User: The target is pyruvate kinase from Pasteurella, possibly just one domain of it.

Target: MKKFDLEKALAGEPILTRDHQKGYVKFTIEENSKIKKLVGIVHNGCLTEVEEWLPSGDVLSDDITPNDIIGMWEEPPPTVTLTLPCPLKELEEGQKFWRITMNSDPLGIAWAKVDVGMSVFDKENVYHLALLEAGLAFKSEEDAQAWFDAMRDARR

Starting nanobody, numbered sequentially: QVQLVESGGGVVQAGGSLRLSCAASGSVSSIVLRAWYRQAPGNVRRLVAAIGTRRGRINYEDSVRGRFTISRDNAENTVSLQMNSLKPEDTAIYYCNVVGFSQLLTQEGPSWGQGTQVTVSS

Predicted starting complex, target first:
């Protein structure tokens, strides 16, 4: 969380309230060359409220309020939405399924090979059980490949 | 890394009960599945019971179904195995272990601990 910086706020950079809302300090009220109040807005969901703060960023000198300035606003990290085939929820003994694998190089060279492979479900194989629990067992090579491609490409 | 400590083994007569416990510490948030295994003399280590972290799916070896109960206590980061109606063929060293997300790709688990001996006399 970035500390409250009045100069940056007055330059138009948004501030963060105690209620985790975005706000802007628009101007100051000064007396005798001293800043007495900050005046601006807070975006509380669908509403825009006018607010006044002490130079500290507090709304009140003797109480904590939701609109107190606690820092500078930081934009949330960007996100991406993916549409992927659903993993299997159940597997029966002997059923074929596909999964993402990492195969070691037999020569011990540092190349990690990540690929899509087929397995036959074994209810005594703890890794098969874990794949099912994690939602990483797939009904087809195509489904497993789609998930592998999405994970590989999402790193970019 | 996850550190695992097994306890609760001992000697019991056939038909008796024991409760095994496995305390986990370290990077417990990455665990997908917790399991109990056993290894009888001259045999390979085999899965006895497993329980998933998120969905709580439970799986038992056929020979223990209805007699053994796997459970977990998230507050204590423990997994337990209640063993009832014990038989001499249940005699083995019992181990707990885990599967984390990294092991889903490699199928190479953490190192095994010393285990806890269970001996069922006739």
């Amino acid at each position: 969380m970035k500390k409250f910086d009045l100069e940056k706020a007055l330059a138009g950079e948004p501030i963060l309230t105690r209620d985790h809302q975005k706000g802007y300090v628009k101007f100051t009220i000064e007396e005798n060359s001293k800043i007495k109040k900050l005046v601006g807005i807070v975006h509380n969901g669908c509403l825009t409220e006018v607010e006044e703060w002490l130079p500290s960023g507090d709304v009140l000198s003797d109480d904590i309020t939701p609109n107190d300035i606690i820092g500078m606003w930081e934009e949330p990290p960007p996100t991406v939405t993916l549409t992927l085939p659903c993993p299997l929820k159940e597997l029966e003994e002997g059923q074929k399924f596909w999964r993402i694998t990492m195969n070691s190089d037999p020569l011990g060279i540092a190349w990690a090979k990540v690929d899509v492979g087929m397995s036959v479900f074994d209810k005594e194989n703890v890794y098969h059980l874990a794949l099912l629990e994690a939602g990483l067992a797939f009904k087809s090579e195509e489904d497993a490949q789609a998930w592998f491609d999405a994970m590989r490409d999402a790193r970019r | 890394q996850v550190q695992l400590v097994e306890s609760g083994g001992g000697v019991v007569q056939a038909g008796g009960s024991l409760r095994l416990s496995c305390a986990a510490s370290g990077s417990v948030s990455s665990i997908v599945l917790r399991a109990w295994y056993r290894q009888a003399p001259g045999n390979v280590r085999r899965l006895v019971a497993a329980i998933g972290t998120r969905r709580g799916r439970i799986n038992y070896e056929d020979s223990v179904r209805g007699r053994f109960t796997i459970s977990r206590d998230n507050a204590e980061n423990t997994v337990s195995l209640q063993m009832n109606s014990l038989k001499p063929e249940d005699t083995a060293i019992y181990y707990c272990n885990v599967v984390g997300f990294s092991q889903l790709l490699t199928q190479e688990g953490p190192s095994w601990g010393q285990g806890t001996q269970v001996t069922v006399s006739s």

All structures and binding outcomes here are computed rather than measured.

What do F101Q and T106R do in the nanobody's CDR3?

Reply: The pair is predicted to diminish binding. Gln101 gives up a faint contact with the target's Ala134, while Arg106, like threonine, only grazes the target's Met102. Elsewhere, the binder's Gln103 and Gln107 leave the target's Tyr127, and its Asn59 loses a hydrogen bond, so the cost may be indirect.

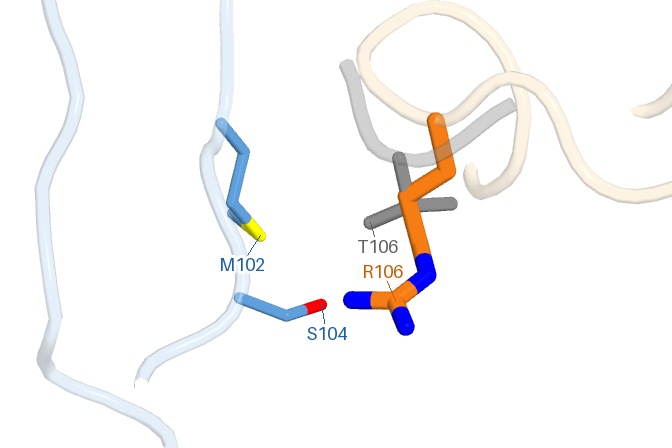
T106R near the target's Met102 and Ser104, with the old side chain gray, the new one orange and target residues blue. Only one of the repeated predictions is pictured each time, with dashes for its possible hydrogen bonds; the text follows the consensus of the predictions, so the two can differ.

User: What about V32A, R54M and L104F, one in each CDR?

Reply: Predicted affinity decreases sharply, and no reliable binding arrangement emerges. Originally, Val32 and Leu104 rest against the target helix around Ala130, and Arg54's backbone hydrogen-bonds to the target's Glu133. Without trustworthy new contacts, the cause is unresolved.

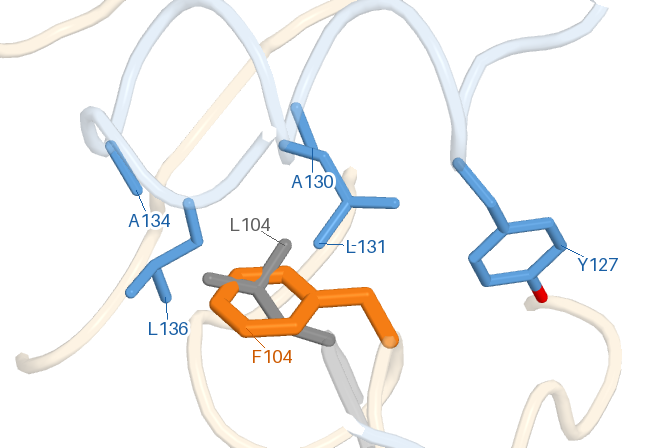
L104F beside the target's Tyr127, Ala130, Leu131, Ala134 and Leu136.

User: And R55N with R57I in CDR2?

Reply: This mutant is computed to be favorable and becomes the baseline. Asn55 keeps the backbone hydrogen bond to the target's Glu133 and adds one to that residue's backbone. Ile57 sacrifices arginine's salt bridge to the target's Glu90 and hydrogen bond to its Lys89, but lies against its Leu132 and Glu133, bonding to the latter through the backbone. A close fit around the helix end may matter more than an exposed charge pair.

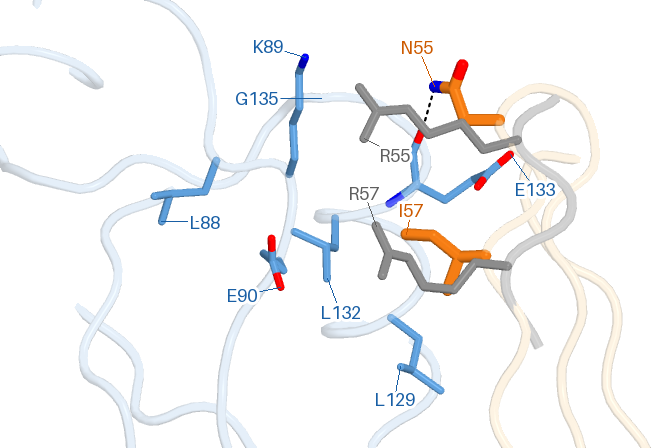
R57I and R55N near the target's Lys89, Glu90, Leu132 and Glu133.

User: On that baseline, how do N59L in CDR2 and L104F fare?

Reply: They are predicted to diminish binding greatly. Leu59 cannot make asparagine's hydrogen bond to the backbone of the target's Lys123. Phe104 touches more of the target, reaching Tyr127, Ala134 and Leu136, but loses leucine's backbone bond to the target's Arg99. The ring may displace the loop, though either mutation could be responsible.

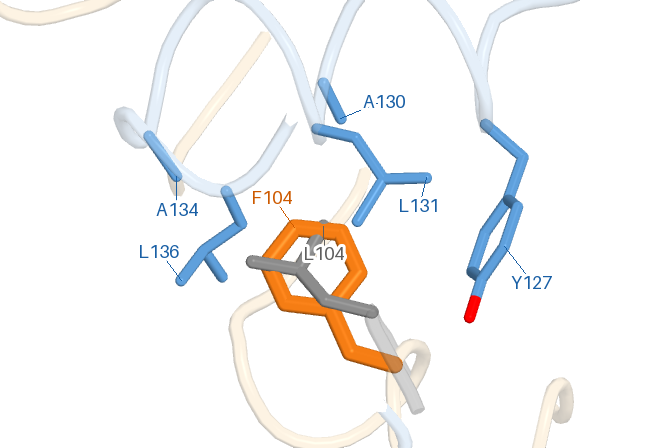
L104F among the target's Tyr127, Ala130, Leu131, Ala134 and Leu136.

User: What happens with L104I and T106D?

Reply: Predicted affinity decreases. Ile104 still meets the target's Ala130 and Leu131, but its backbone bond to the target's Arg99 is gone. Asp106 barely reaches the target's Met102, which threonine leans on in this baseline. Branching close to the backbone, or the added charge, may loosen CDR3.

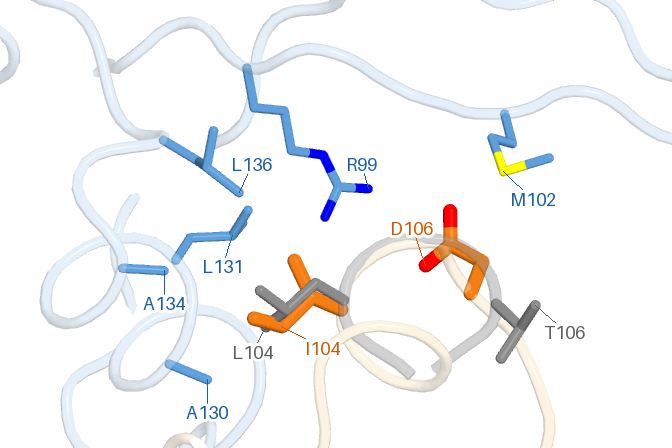
L104I and T106D near the target's Arg99, Met102, Ala130 and Leu131, with the old binder overlaid on the new pose.

User: How about L105F, E108K and P110S in CDR3?

Reply: Together they are predicted to boost binding, and they join the baseline. Phe105 keeps leucine's backbone pairing with the target's Met102 and contact with its Ile100, while gaining its Leu136 and a backbone bond to its Arg99. Unlike proline, Ser110 touches the target's Tyr127 and hydrogen-bonds to it through both backbone and side chain. Lys108, like glutamate, only brushes that tyrosine. Positions 105 and 110 seem the likelier contributors, but neither is isolated.

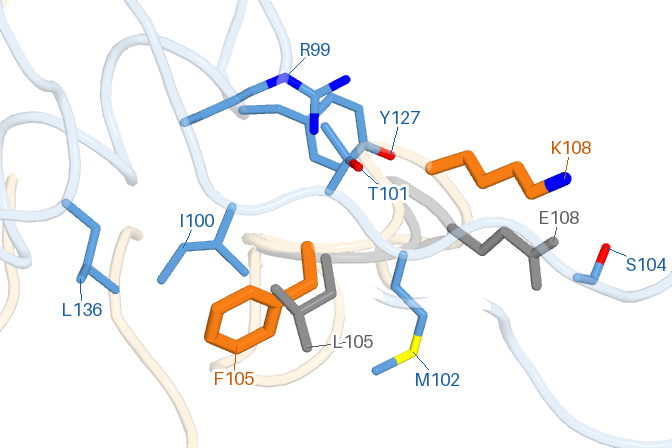
L105F and E108K with the target's Arg99, Ile100, Met102, Tyr127 and Leu136.

User: What do L33A in CDR1, L104Q and T106L do?

Reply: The combination is computed to be highly unfavorable, with no credible pose. In the baseline, Leu33 covers the target's Val126, Leu129 and Ala130, Leu104 its Ala130 and Leu131, and Thr106 its Met102. Shrinking one leucine and making the other polar plausibly weakens the hold on this hydrophobic helix.

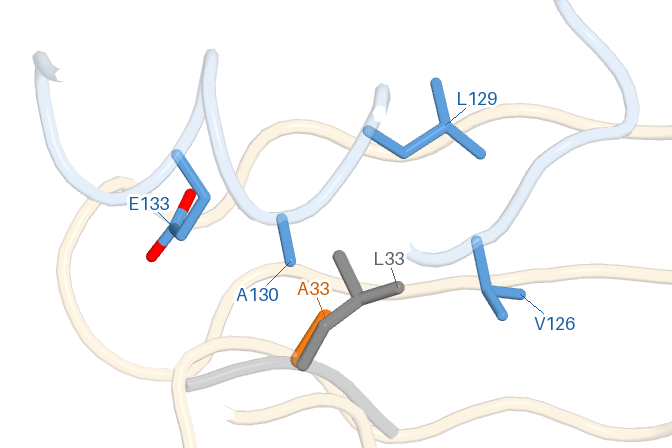
L33A by the target's Val126, Leu129 and Ala130, with the mutant overlaid on the baseline pose.

User: And L33T with T106K and S110P?

Reply: Predicted affinity decreases steeply. Thr33 touches the target's Ala130 and Glu133 but misses its Val126 and Leu129, apparently lacking leucine's reach. Lys106 barely meets the target's Met102. Restoring Pro110, which has neither a hydroxyl nor a backbone NH, removes the hydrogen bonds to the target's Tyr127.

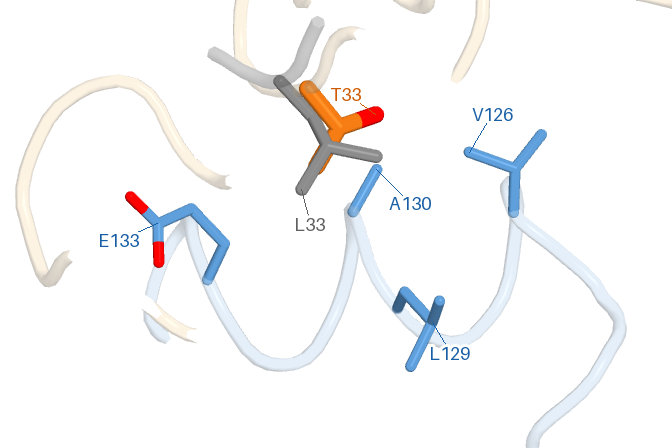
L33T facing the target's Val126, Leu129, Ala130 and Glu133.

User: What about L33R and T106Y?

Reply: This pair is predicted to diminish binding severely. Arg33 forms a salt bridge with the target's Glu133 but loses its Val126, and the binder's Val32 comes off the helix. Tyr106 maintains contact with the target's Met102. The charge pair seems a poor trade for leucine's nonpolar fit.

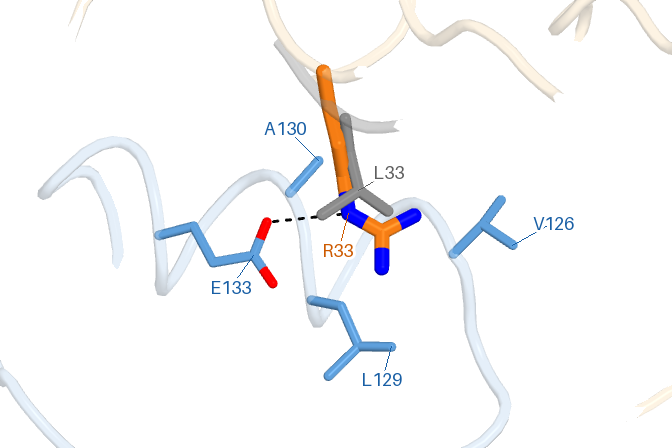
L33R alongside the target's Val126, Leu129, Ala130 and Glu133.

User: How does L33N behave with T53P in CDR2?

Reply: It is computed to be very unfavorable. Of leucine's target partners, polar Asn33 retains only Ala130. Pro53 touches the target's Glu133 but has no backbone NH to donate to it, and the binder's Arg54 loses its bond there too. Both mutations plausibly contribute.

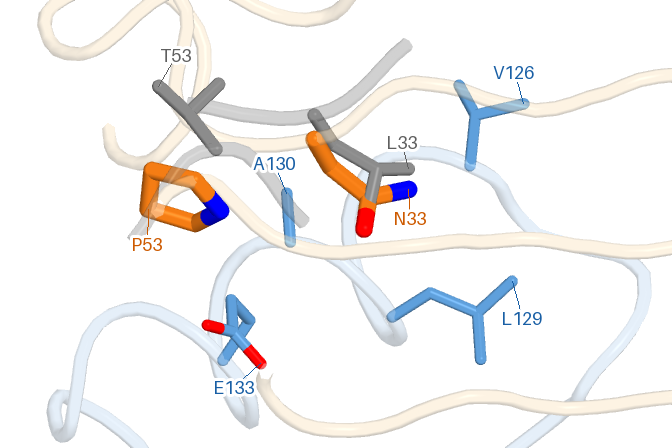
L33N and T53P near the target's Val126, Leu129, Ala130 and Glu133.

User: What comes of L104D, F105L and G109Y in CDR3?

Reply: Predicted affinity decreases. Asp104 abandons the target's Ala130 and Leu131 and just skims its Arg155, as might be expected of a charge leaving a greasy surface. Leu105 touches the target's Met102, Leu136 and Met151 without the former backbone bonds, and Tyr109 loses glycine's bond to the target's Tyr127. The binder's Phe101 moves onto the helix, suggesting a rearranged loop.

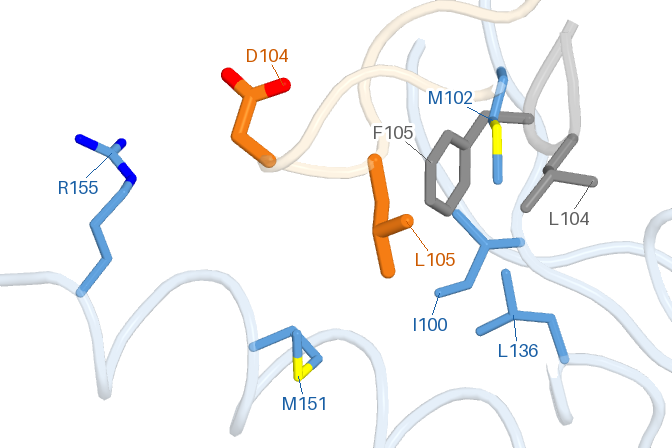
F105L and L104D near the target's Met102, Leu136, Met151 and Arg155, with the old binder overlaid on the new pose.

User: And I57V in CDR2 with Q107W in CDR3?

Reply: These are predicted to diminish binding. Trp107 adds the target's His128 and Leu131 to glutamine's partners, Arg99 and Tyr127. However, the shorter Val57 no longer holds the target's Leu132 or Glu133, and the binder's Asp62 loses its salt bridge to the target's Lys123. Those losses may outweigh the ring's extra coverage.

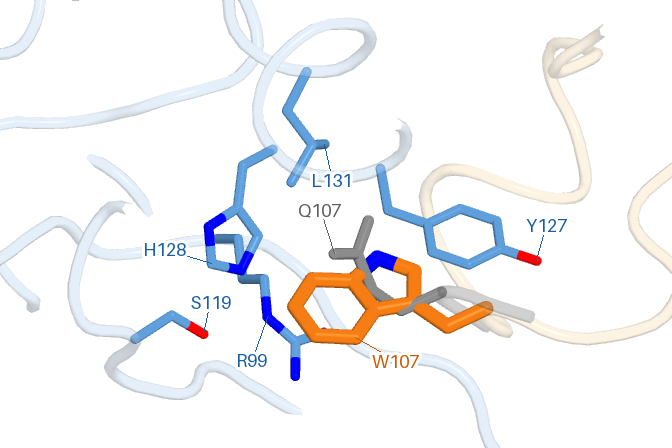
Q107W beside the target's Arg99, Tyr127, His128 and Leu131.

User: What about V99M, F105L and S110I, all in CDR3?

Reply: The mutant is computed to be strongly unfavorable. Met99 touches the same helix residues as valine. Leu105 still pairs with the target's Met102 but loses its Arg99, Ile100 and Leu136. Ile110 touches the target's Tyr127 without hydrogen bonding, and the binder's Gly109 loses its bond there too. CDR3 appears less secure on both strand and helix.

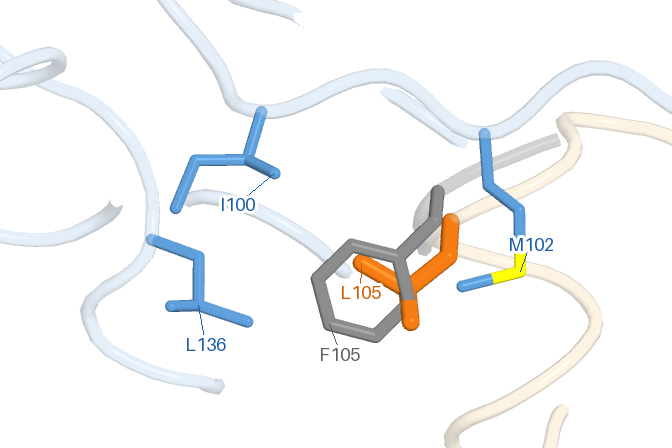
F105L next to the target's Ile100, Met102 and Leu136.

User: How do G52I and G56D in CDR2 fare with S110F?

Reply: Predicted affinity decreases greatly. Ile52 presses on the target's Glu133, which glycine barely touched, and Asp56 loses the backbone bond to it. Added bulk and negative charge probably fit poorly around that glutamate. Phe110 also loses serine's hold on the target's Tyr127.

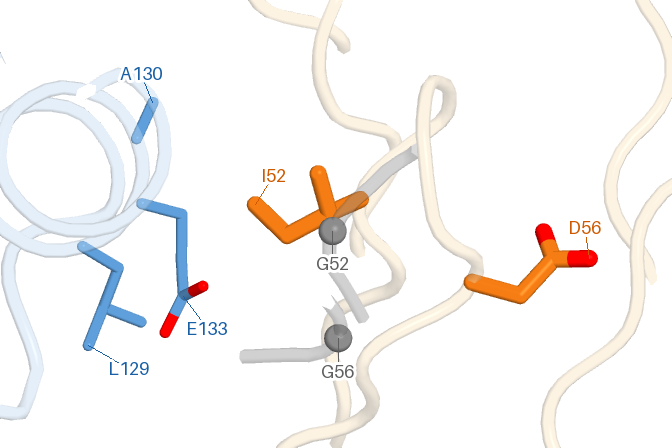
G52I and G56D by the target's Leu129, Ala130 and Glu133.

User: What if I57V comes with F101I and G109F?

Reply: That is predicted to diminish binding substantially. Val57 touches the target's Glu133 but loses the backbone bond to it and the contact with its Leu132. Ile101 drops a marginal contact with the target's Leu136. Phe109 forfeits glycine's bond to the target's Tyr127, perhaps because the loop has little room for a ring.

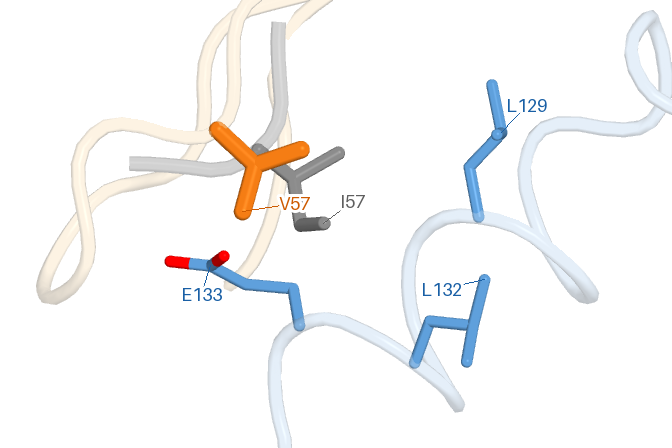
I57V near the target's Leu129, Leu132 and Glu133.

User: And G52N, R54S and F105Y?

Reply: They are computed to be highly unfavorable, yielding no dependable complex. In the baseline, Gly52 and Arg54 sit by the target's Glu133, and Phe105 against its Ile100 and Leu136. Crowding CDR2 or burying a hydroxyl could be costly, but there are no reliable contacts to settle it.

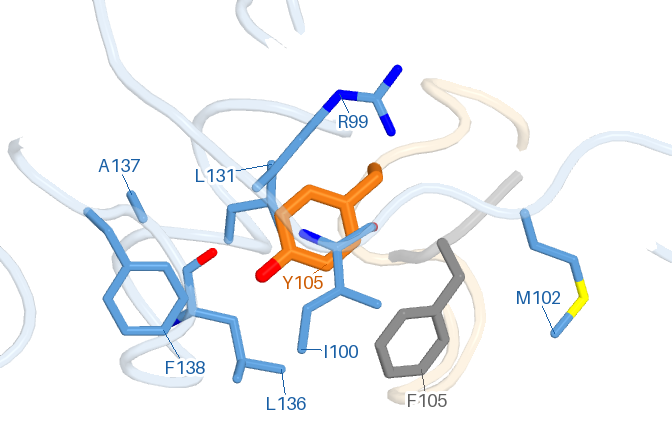
F105Y near the target's Arg99, Ile100, Met102 and Leu136, with the mutant overlaid on the baseline pose.

User: What do A35S in CDR1 and T106S do?

Reply: Predicted affinity is essentially unchanged, and the baseline stays. Ser35, like alanine, only grazes the target's Val126, while Ser106 makes lighter contact than threonine with the target's Met102. Both positions seem to tolerate a small polar side chain.

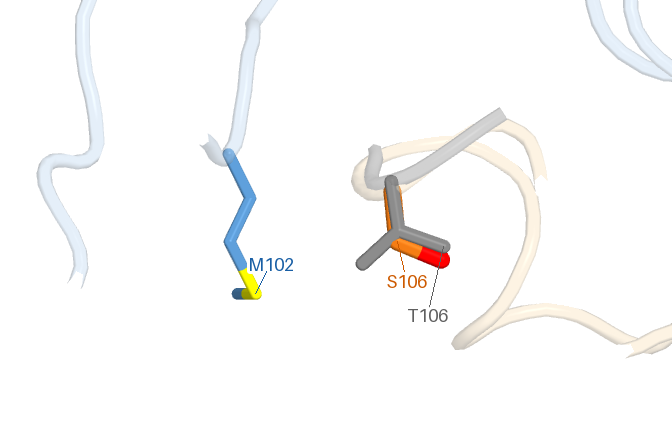
T106S beside the target's Met102.

User: What about G109Y with S110W?

Reply: The pair is predicted to diminish binding. Tyr109 keeps the backbone bond to the target's Tyr127 and packs against it and Val126, but Trp110 loses serine's contacts. Elsewhere, the binder's Tyr37 leaves the target's Val126 and its Arg65 nears the target's like-charged Lys123, suggesting that the rings shift the binder.

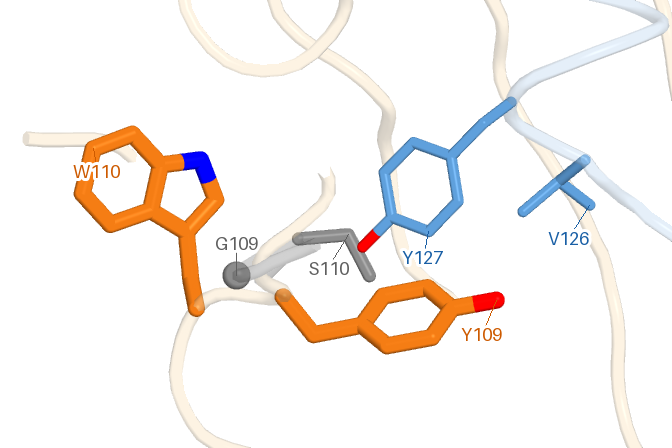
G109Y and S110W near the target's Val126 and Tyr127.

User: Which design is best overall, and what does this target want?

Reply: The best carries R55N, R57I, L105F, E108K and P110S. Its predicted affinity is far higher than the starting nanobody's, with moderate confidence in the modelled interface.

Final sequence: QVQLVESGGGVVQAGGSLRLSCAASGSVSSIVLRAWYRQAPGNVRRLVAAIGTRNGIINYEDSVRGRFTISRDNAENTVSLQMNSLKPEDTAIYYCNVVGFSQLFTQKGSSWGQGTQVTVSS

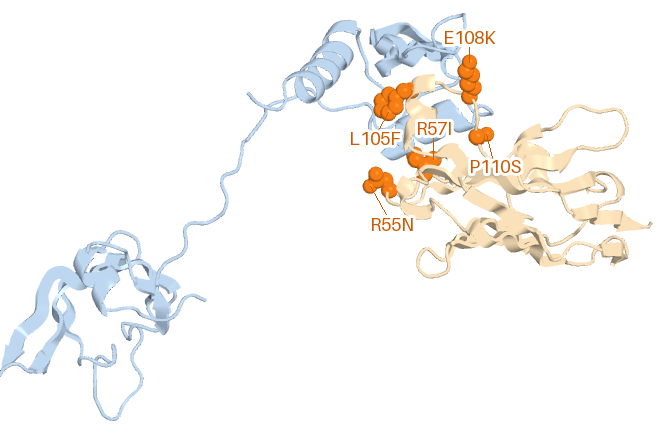
The final complex, with the target pale blue, the binder pale orange and side chains differing from the start as orange spheres.

The predictions favor hydrophobic cover of the target helix from Val126 to Ala134, supplied by the binder's Val32, Leu33, Val99 and Leu104. Every mutant replacing either leucine fares worse, though always alongside other mutations.

Around the target's Glu133, they favor a CDR2 that offers backbone hydrogen bonds, with glycines at 52 and 56, Asn55 and hydrophobic Ile57. In CDR3, they favor Phe105, pairing with the target's strand and touching its Ile100 and Leu136, and small Gly109 and Ser110 bonding to its Tyr127. The binder's Asn59 and Asp62 add polar contacts with the target's Lys123.

They disfavor small, polar or charged replacements for the two leucines, proline at 53 or 110, and bulk at 52, 109 or 110. An added salt bridge or a larger ring appears to be no bargain when it disturbs the helix packing or backbone hydrogen bonds.